Redesigning a minibinder against a chromo domain-containing protein

The target is a eukaryotic chromo domain-containing protein, possibly one domain of it: MAGAAVENGGEDKRAAEGGMNADESPYSEGDRVMIPLHSLIYEAKIEKSAFDSKNGWKYFVHYMGWNKKYDEWMPYASLKKFDDSVKLTKPRQQGAQQKKRKREVSDEDFENMCKISLPTLMKNKLVEEWDAITRDGKLIDLPKTKEATVGQILAQFEELVESREPWPEICSGLKGYFNKTLKTMLLYPQEREQADKLLKGKTLPSDVYGAEHLVRLFLKLPAILPYTNLNEESLVALVARLQSIVTFIKEQAATLYDEL

The starting minibinder is: MFFRRFFRFFFDDDDDDFNRDRFQRRLFKLFVEVFLEYYEYYKRKGKENGESGEEFEEKLEKLFEELLDLREDFFKFLFYFYFIFN

In silico complex, binder last:
Amino acid sequence: MAGAAVENGGEDKRAAEGGMNADESPYSEGDRVMIPLHSLIYEAKIEKSAFDSKNGWKYFVHYMGWNKKYDEWMPYASLKKFDDSVKLTKPRQQGAQQKKRKREVSDEDFENMCKISLPTLMKNKLVEEWDAITRDGKLIDLPKTKEATVGQILAQFEELVESREPWPEICSGLKGYFNKTLKTMLLYPQEREQADKLLKGKTLPSDVYGAEHLVRLFLKLPAILPYTNLNEESLVALVARLQSIVTFIKEQAATLYDEL
Amino acid sequence: MFFRRFFRFFFDDDDDDFNRDRFQRRLFKLFVEVFLEYYEYYKRKGKENGESGEEFEEKLEKLFEELLDLREDFFKFLFYFYFIFN
């Protein structure tokens, strides 16, 4: 491949993309690569390679300095050739043994730092929903109106907050997590059949569901957040940002919640 | 039988990684709790509706596979926020 540019004017998008030639892999096992993720760049090593006739080359990468549980398959387009001049993101390795000792004592402390306080209004709604759904056989009317979907709640919140914070990334992550967890983790079993009917095809939960179900995610997050490997300062900052979203929902409750 | 399958799924890998092990145990508990809630609901509803044992097992198997697929998304979610803040 020898650094030869596309000799003549092919389309810009195609000229930049290798990785569709089954006979030549752009990266070899053991190669160091860079993986951009939003505004950050991580160093990784190629552990395995595979060719897919539809999607081209893909690589199983190990993030250097990170636990092997994070190893994953990545498409060719997600990788960049390693460049020593680029500032890389590294995990905080010095805390590994300290974290073990603190973890025996501090798991409860970390979970307490991850508490997301729900206003009394939202707690009352959760109890009413539980009672109405599990005992009275009622369901929340779905889909929500356009302005009251999870996607729109988060988009409206993003318009109100300062752009110098990582709010778009936090909201995008929260939305993605909501979409992945709605059906299995955020529903009462009585709601499952409704979800099966509404979530056919490419329909995302965040385009159908609203505040009532988004608030249920905030109840589950404290059990998971301690395992993000964030240091204490970053974890507190994340929780504070999630708390701000809860406050926004409370302030908009009259338009976001439906009556049962 | 589903509990033995959950246990094998989460703990059949002899990995000494302390953080992974604790997260796996927490996630195992969450998945089992969800599964038990659905088990009781589908059992009760199936009796009320006259559903066959095969229909009951199909619903549970579908739920089980959905939960197993979700574990990787939990790892990716944790990793996503770590990247944002670091």

All structures here are computer models, and all effects on binding are predicted from them, not measured.

The first mutant combines Y42F, in the binder's second helix, with F77M, in its third, and on a quick pass it is predicted to hurt binding. The binder's Y42 only grazes target R192, and F42 has no steady partner. F77 lies against target Y177 and L221, whereas methionine keeps only Y177, and binder F81 also loses target I170. A flexible chain may fill this hydrophobic site less well than a ring, though the pair cannot show which replacement is responsible. The starting sequence remains the working design.

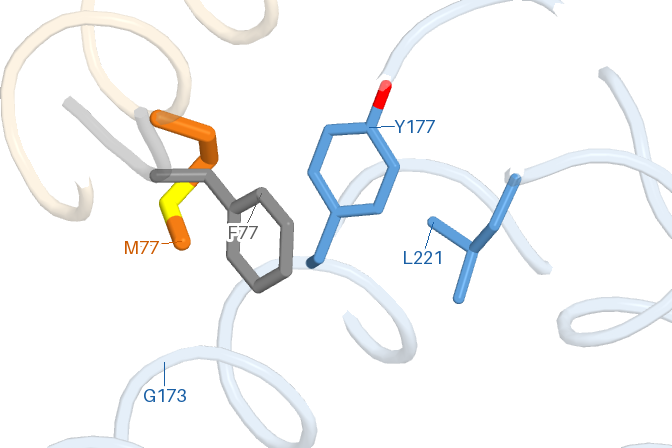
F77M near target G173, Y177 and L221, with the old side chain in gray, the new one in orange and target residues in blue. Only one of the repeated predictions is pictured each time, with dashes for its possible hydrogen bonds; the text follows the consensus of the predictions, so the two can differ.

What F85Q does to predicted binding is weaken it greatly. Near the end of the third helix, F85 rests on target L230, S234 and L238. Glutamine keeps L230 and S234 but lets go of L238, and farther back along the helix, binder F74, F77 and L78 lose hydrophobic contacts while a few others form. A polar amide is probably a poor cover for these leucines. The replacement is dropped.

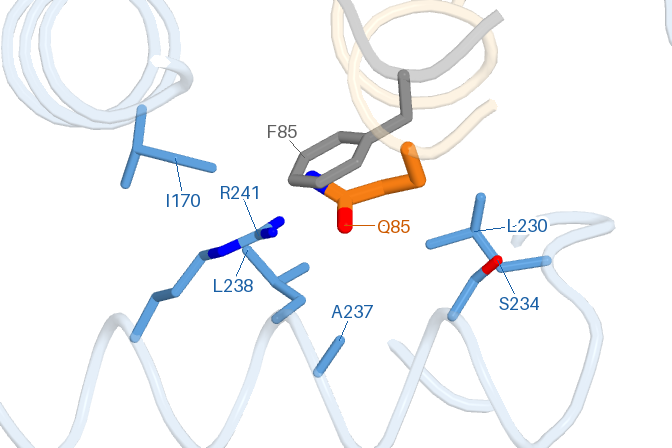
F85Q with target I170, L230, S234, A237, L238 and R241.

The predicted outcome for F77A, compared with the working design, is a large loss. Alanine still touches target Y177 but cannot reach L221, and binder L78 and F81 lose target Y227 and I170. A new salt bridge from binder D17 to target K69 does not make up for this. With only one replacement in play, the result suggests that the bulk of F77 both fills its own site and helps seat its neighbors. F77 stays.

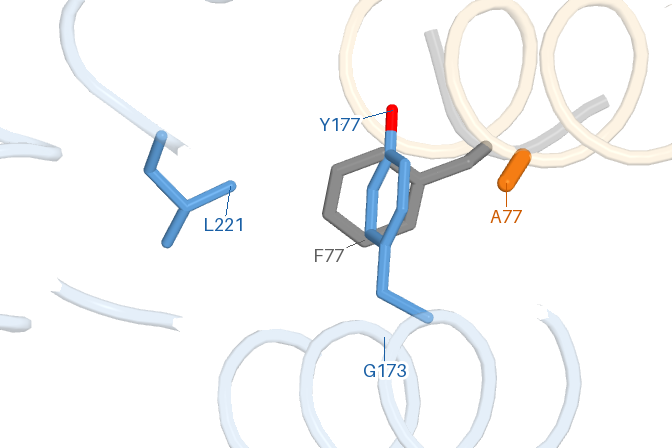
F77A with target G173, Y177 and L221.

The E66W mutant's predicted affinity falls sharply. In the working design, E66 on the third helix forms a salt bridge with target R192. Tryptophan removes the negative charge and adds a large ring, and the mutant cannot be placed on the target with confidence. The missing charge pair is a plausible cause, but there are no reliable new contacts to check this against. E66 is retained.

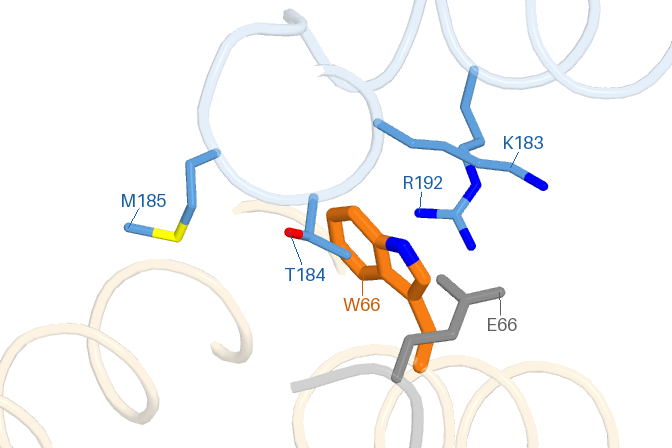
E66W, laid onto the earlier design's pose, with target K183, T184, M185 and R192.

A quick pass on E66D together with D73N predicts serious harm to binding. Aspartate keeps the charge that E66 offers target R192 but is a carbon shorter. Asparagine neutralizes D73, which sits against target K180 two turns along the same helix. No dependable binding arrangement emerges, so shorter reach, lost charge or both could be at fault. Neither replacement is kept.

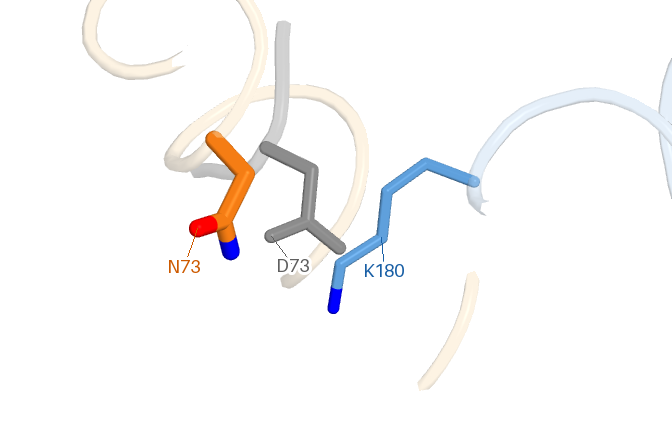
D73N beside target K180.

What Y82Q does to predicted binding is leave it about as it is. Y82, late in the third helix, touches target W66 and N229. Glutamine keeps both and adds a hydrogen bond to target Y70. This position apparently does not need a ring, and the new bond brings no clear advantage, perhaps because polar groups must give up water to pair with each other. The working design keeps Y82.

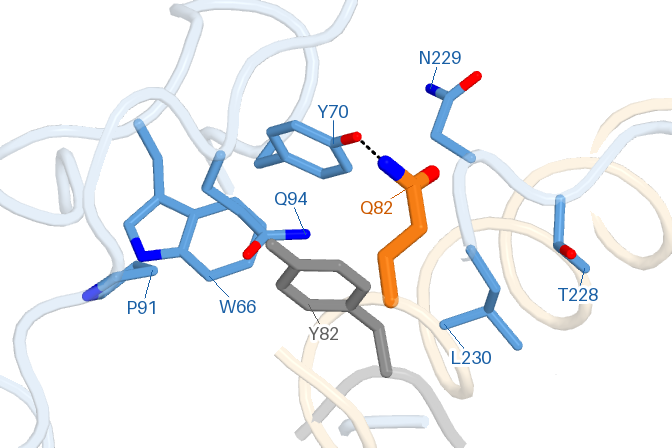
Y82Q with target residues including W66, Y70, T228, N229 and L230.

For F18V with R26H, both in the second helix, the predicted outcome against the working design is a gain. Neither phenylalanine nor valine at position 18 has a steady target contact. R26 leans on target Y227, and histidine keeps that contact while adding A223. The binder shifts, bringing its F23 against target I224 and its Y80 against target L37, though its E72 also comes near the like-charged target E72. A compact ring may suit the surface around Y227 better than a long charged chain, but neither replacement is tested alone. Both are carried forward in the new working design.

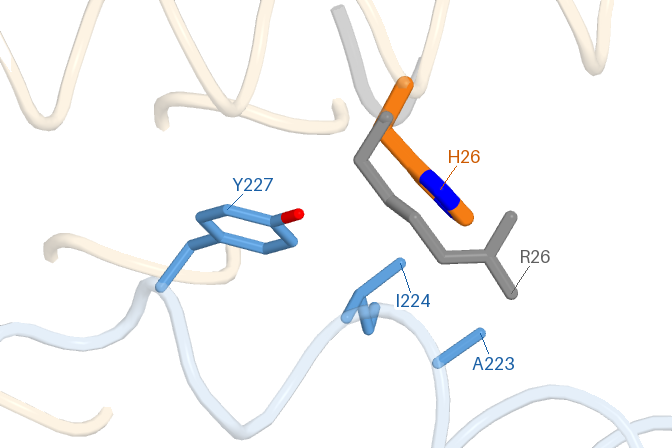
R26H with target A223, I224 and Y227.

The E66Y mutant's computed affinity drops steeply. Like tryptophan, tyrosine gives up the salt bridge to target R192 and leaves the binder's placement uncertain. Both aromatic replacements fare badly, as does the pair containing aspartate, which is consistent with a need for glutamate's charge and perhaps its length. E66 stays.

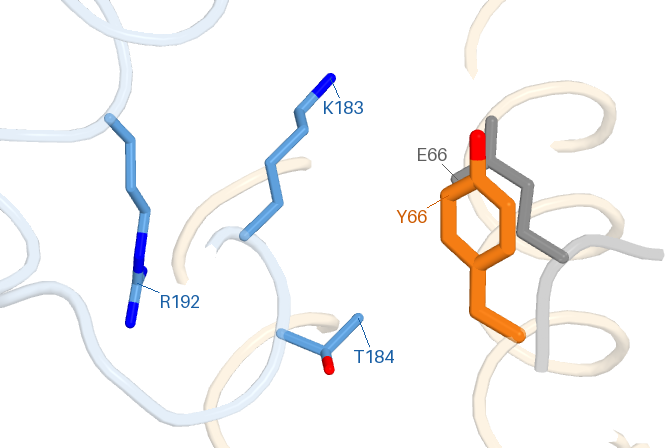
E66Y with target K183, T184 and R192.

On a quick pass, F74L looks binding-neutral in the prediction. F74, in the third helix, spans target Y177, M185 and I224, while leucine touches only Y177. Binder H26 loses target A223, and the close approach between the binder's E72 and the target's E72 disappears. Relief of that repulsion might offset the lost packing, but the contacts do not settle it. The working design keeps F74.

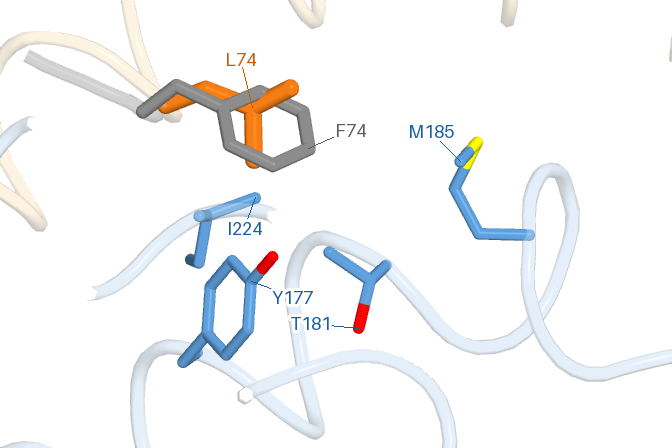
F74L with target Y177, T181, M185 and I224.

What Y38L and F77Y together do to predicted binding is weaken it severely. Y38, on the second helix, covers target P189 and R192, and F77 now nestles among target Y177, L221 and I224. The mutant has no trustworthy position on the target. Leucine removes a broad ring from one site, while tyrosine may push a hydroxyl into hydrophobic surroundings at the other. Either could explain the result, and both are discarded.

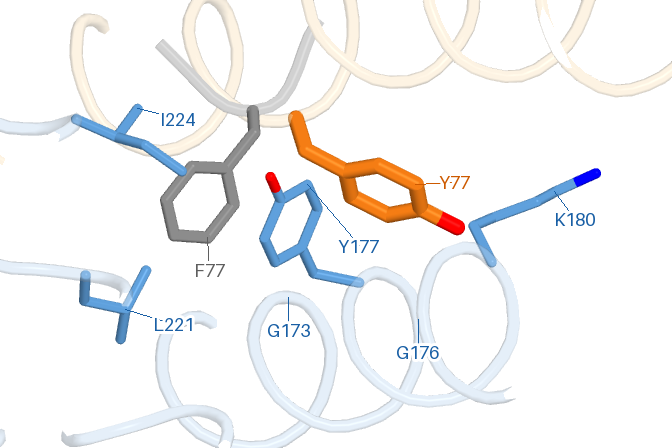
F77Y with target G173, G176, Y177, K180, L221 and I224.

The predicted outcome for Y80M, relative to the working design, is a wash. Y80, on the third helix, touches target L37, H38, L40, E169 and G173, and makes hydrogen bonds to S39 and the E169 backbone. Methionine keeps only G173. The binder shifts, its F85 gains target A237, its F79 and F81 lose contacts, and the two E72 side chains separate. The contacts do not explain why so much can go at so little cost, a reminder that a well-connected residue need not be essential. Y80 is retained.

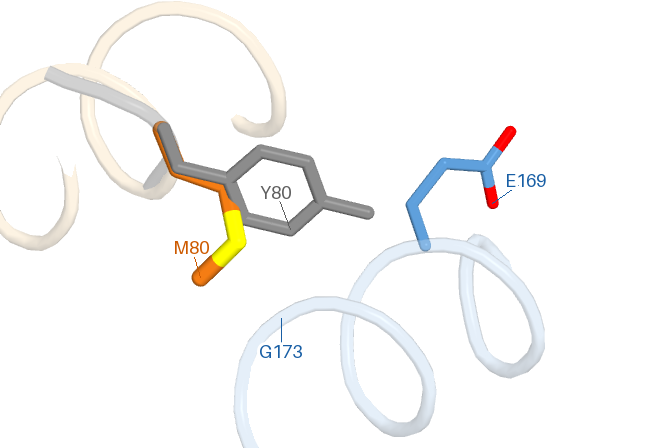
Y80M with target E169 and G173, the old binder laid onto the new pose.

The L30F mutant's predicted affinity decreases greatly. L30, on the second helix, meets target M185. Phenylalanine keeps that contact and reaches target K220, while binder L70 loses target K180. These modest changes do not account for so large a drop, although the bigger ring may crowd the place where both helices meet M185. L30 stays.

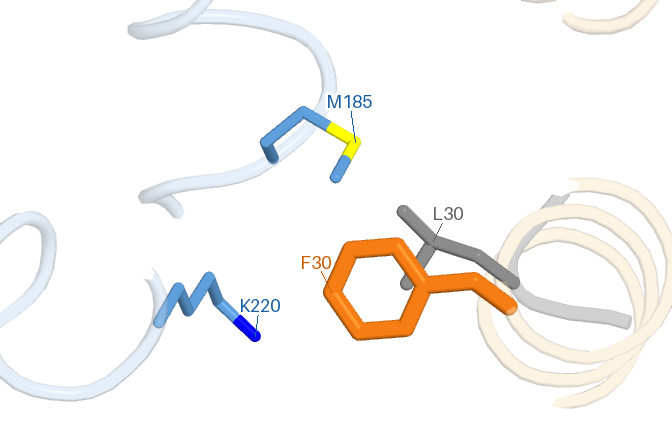
L30F with target M185 and K220.

A quick pass on N19D with F85E predicts much poorer binding. N19, early in the second helix, makes a hydrogen bond to target N229, which aspartate merely brushes. Glutamate at 85 trades the packing against target L230, S234 and L238 for a hydrogen bond to S234 and a backbone hydrogen bond to target R92. Some contacts form elsewhere, including a salt bridge from binder D73 to target K180, but binder F23, F74 and F77 all lose hydrophobic partners. N19D may share the blame, yet the resemblance to F85Q suggests that position 85 needs a nonpolar side chain. Neither replacement is kept.

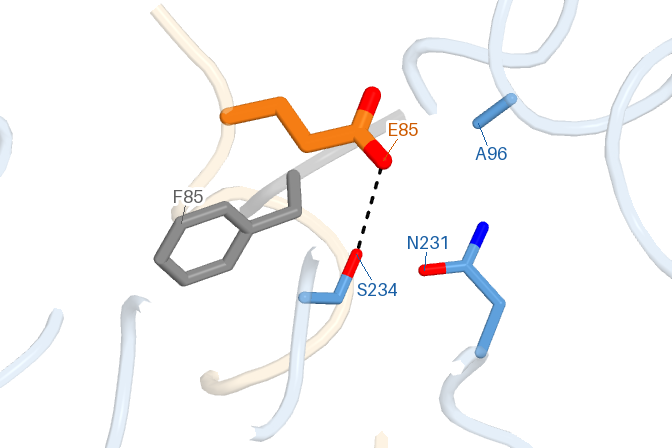
F85E with target A96, N231 and S234, the old binder laid onto the new pose.

What F81L does to predicted binding is strengthen it. F81, on the third helix, contacts target I170 and L238. Leucine keeps L238 and exchanges I170 for T228, which binder L78 releases. One turn along, binder F85 takes over I170, adds target A237 and swaps its packing against target S234 for a backbone hydrogen bond. The smaller, still hydrophobic side chain seems to let the neighboring ring settle in more fully. F81L joins F18V and R26H in the working design.

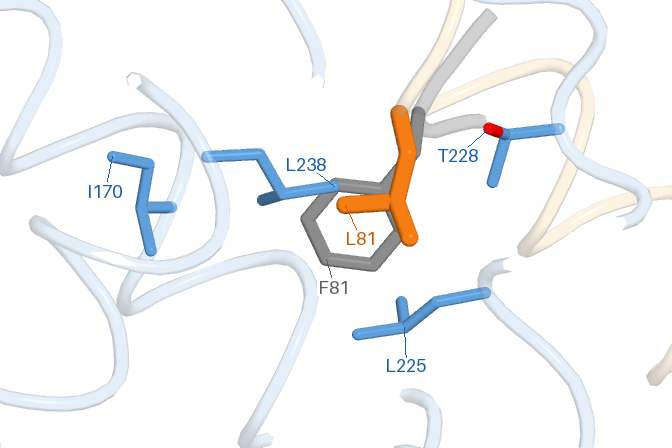
F81L with target I170, L225, T228 and L238.

For L63D with D73E, both in the third helix, the predicted outcome against the working design is a large loss. L63 only skims target R192, and D73 lies against target K180. Acids near these basic residues might look attractive, but the mutant finds no convincing binding arrangement. Aspartate is a poor helix former, and the longer glutamate may fit less well beside K180, though neither idea is tested separately. Both replacements are dropped.

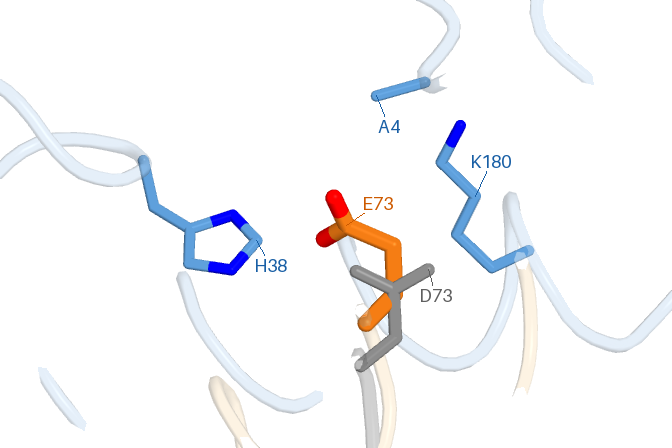
D73E with target A4, H38 and K180.

With Y42F alone, predicted affinity is maintained. Removing the hydroxyl from this second-helix residue turns a glancing contact with target R192 into closer packing. The binder shifts, its R22 gains a salt bridge to target D107, and its F83 loses the target's own Y42. The hydroxyl appears dispensable, which points to F77M as the likelier cause of the first mutant's loss, although the background has since changed. The working design keeps its Y42.

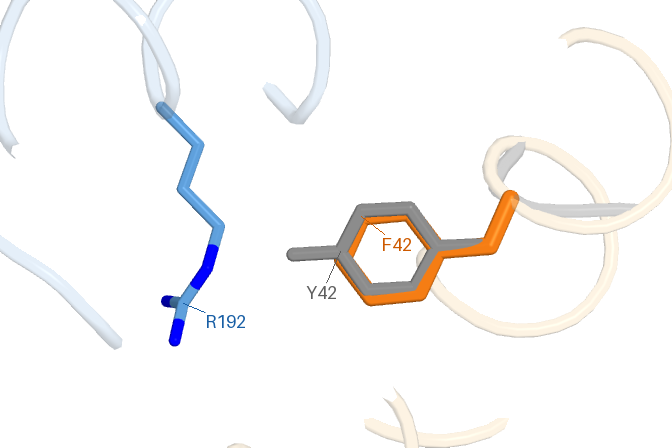
Y42F beside target R192, the old binder laid onto the new pose.

A quick pass on R22K predicts little change in binding. R22, on the second helix, rests against target Y227. Lysine preserves that contact and adds a salt bridge to target D107. Either long, positive side chain seems to serve, and this charge pair brings no evident benefit. R22 stays.

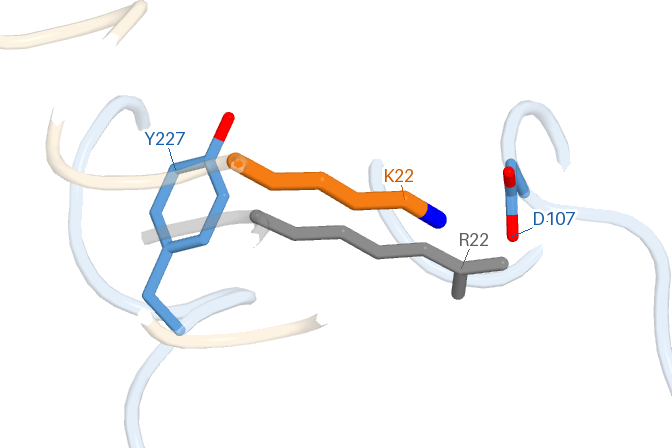
R22K with target D107 and Y227.

The best design overall carries F18V, R26H and F81L. It is predicted to bind far better than the starting sequence, and its interface is modelled with confidence.

Its sequence is: MFFRRFFRFFFDDDDDDVNRDRFQRHLFKLFVEVFLEYYEYYKRKGKENGESGEEFEEKLEKLFEELLDLREDFFKFLFYLYFIFN

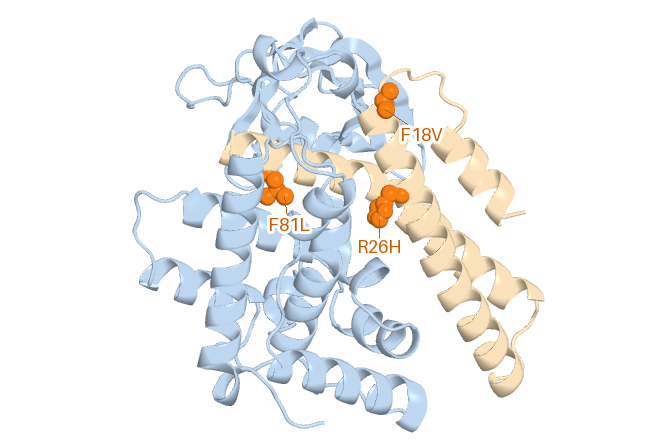
The final complex, with the target in pale blue, the binder in pale orange and the side chains that differ from the start as orange spheres.

Against this target, the predictions favor a hydrophobic face along the binder's third helix, with side chains sized to fit together. They favor phenylalanine at 77, against target Y177, L221 and I224, and phenylalanine at 85, against target I170, L230 and L238. Between them, leucine at 81 does better than phenylalanine. Farther back, they favor glutamate at 66 to pair with target R192. Aspartate at 73, beside target K180, is the cautious choice, though it is only ever changed alongside another residue.

On the second helix, the predictions favor leucine over phenylalanine at 30, against target M185, and histidine at 26, near target A223 and Y227, together with valine at 18. The binder's N19 and Y38 are worth keeping on the weaker evidence of paired replacements. Binder positions 22, 42, 74, 80 and 82 each tolerate the substitute tried there alone, without a gain.

The changes to avoid, by these predictions, are shrinking position 77, making 85 polar, putting an aromatic ring at 66 and enlarging 30. An added hydrogen bond or salt bridge is not enough by itself to improve predicted binding, least of all when it comes at the cost of hydrophobic fit.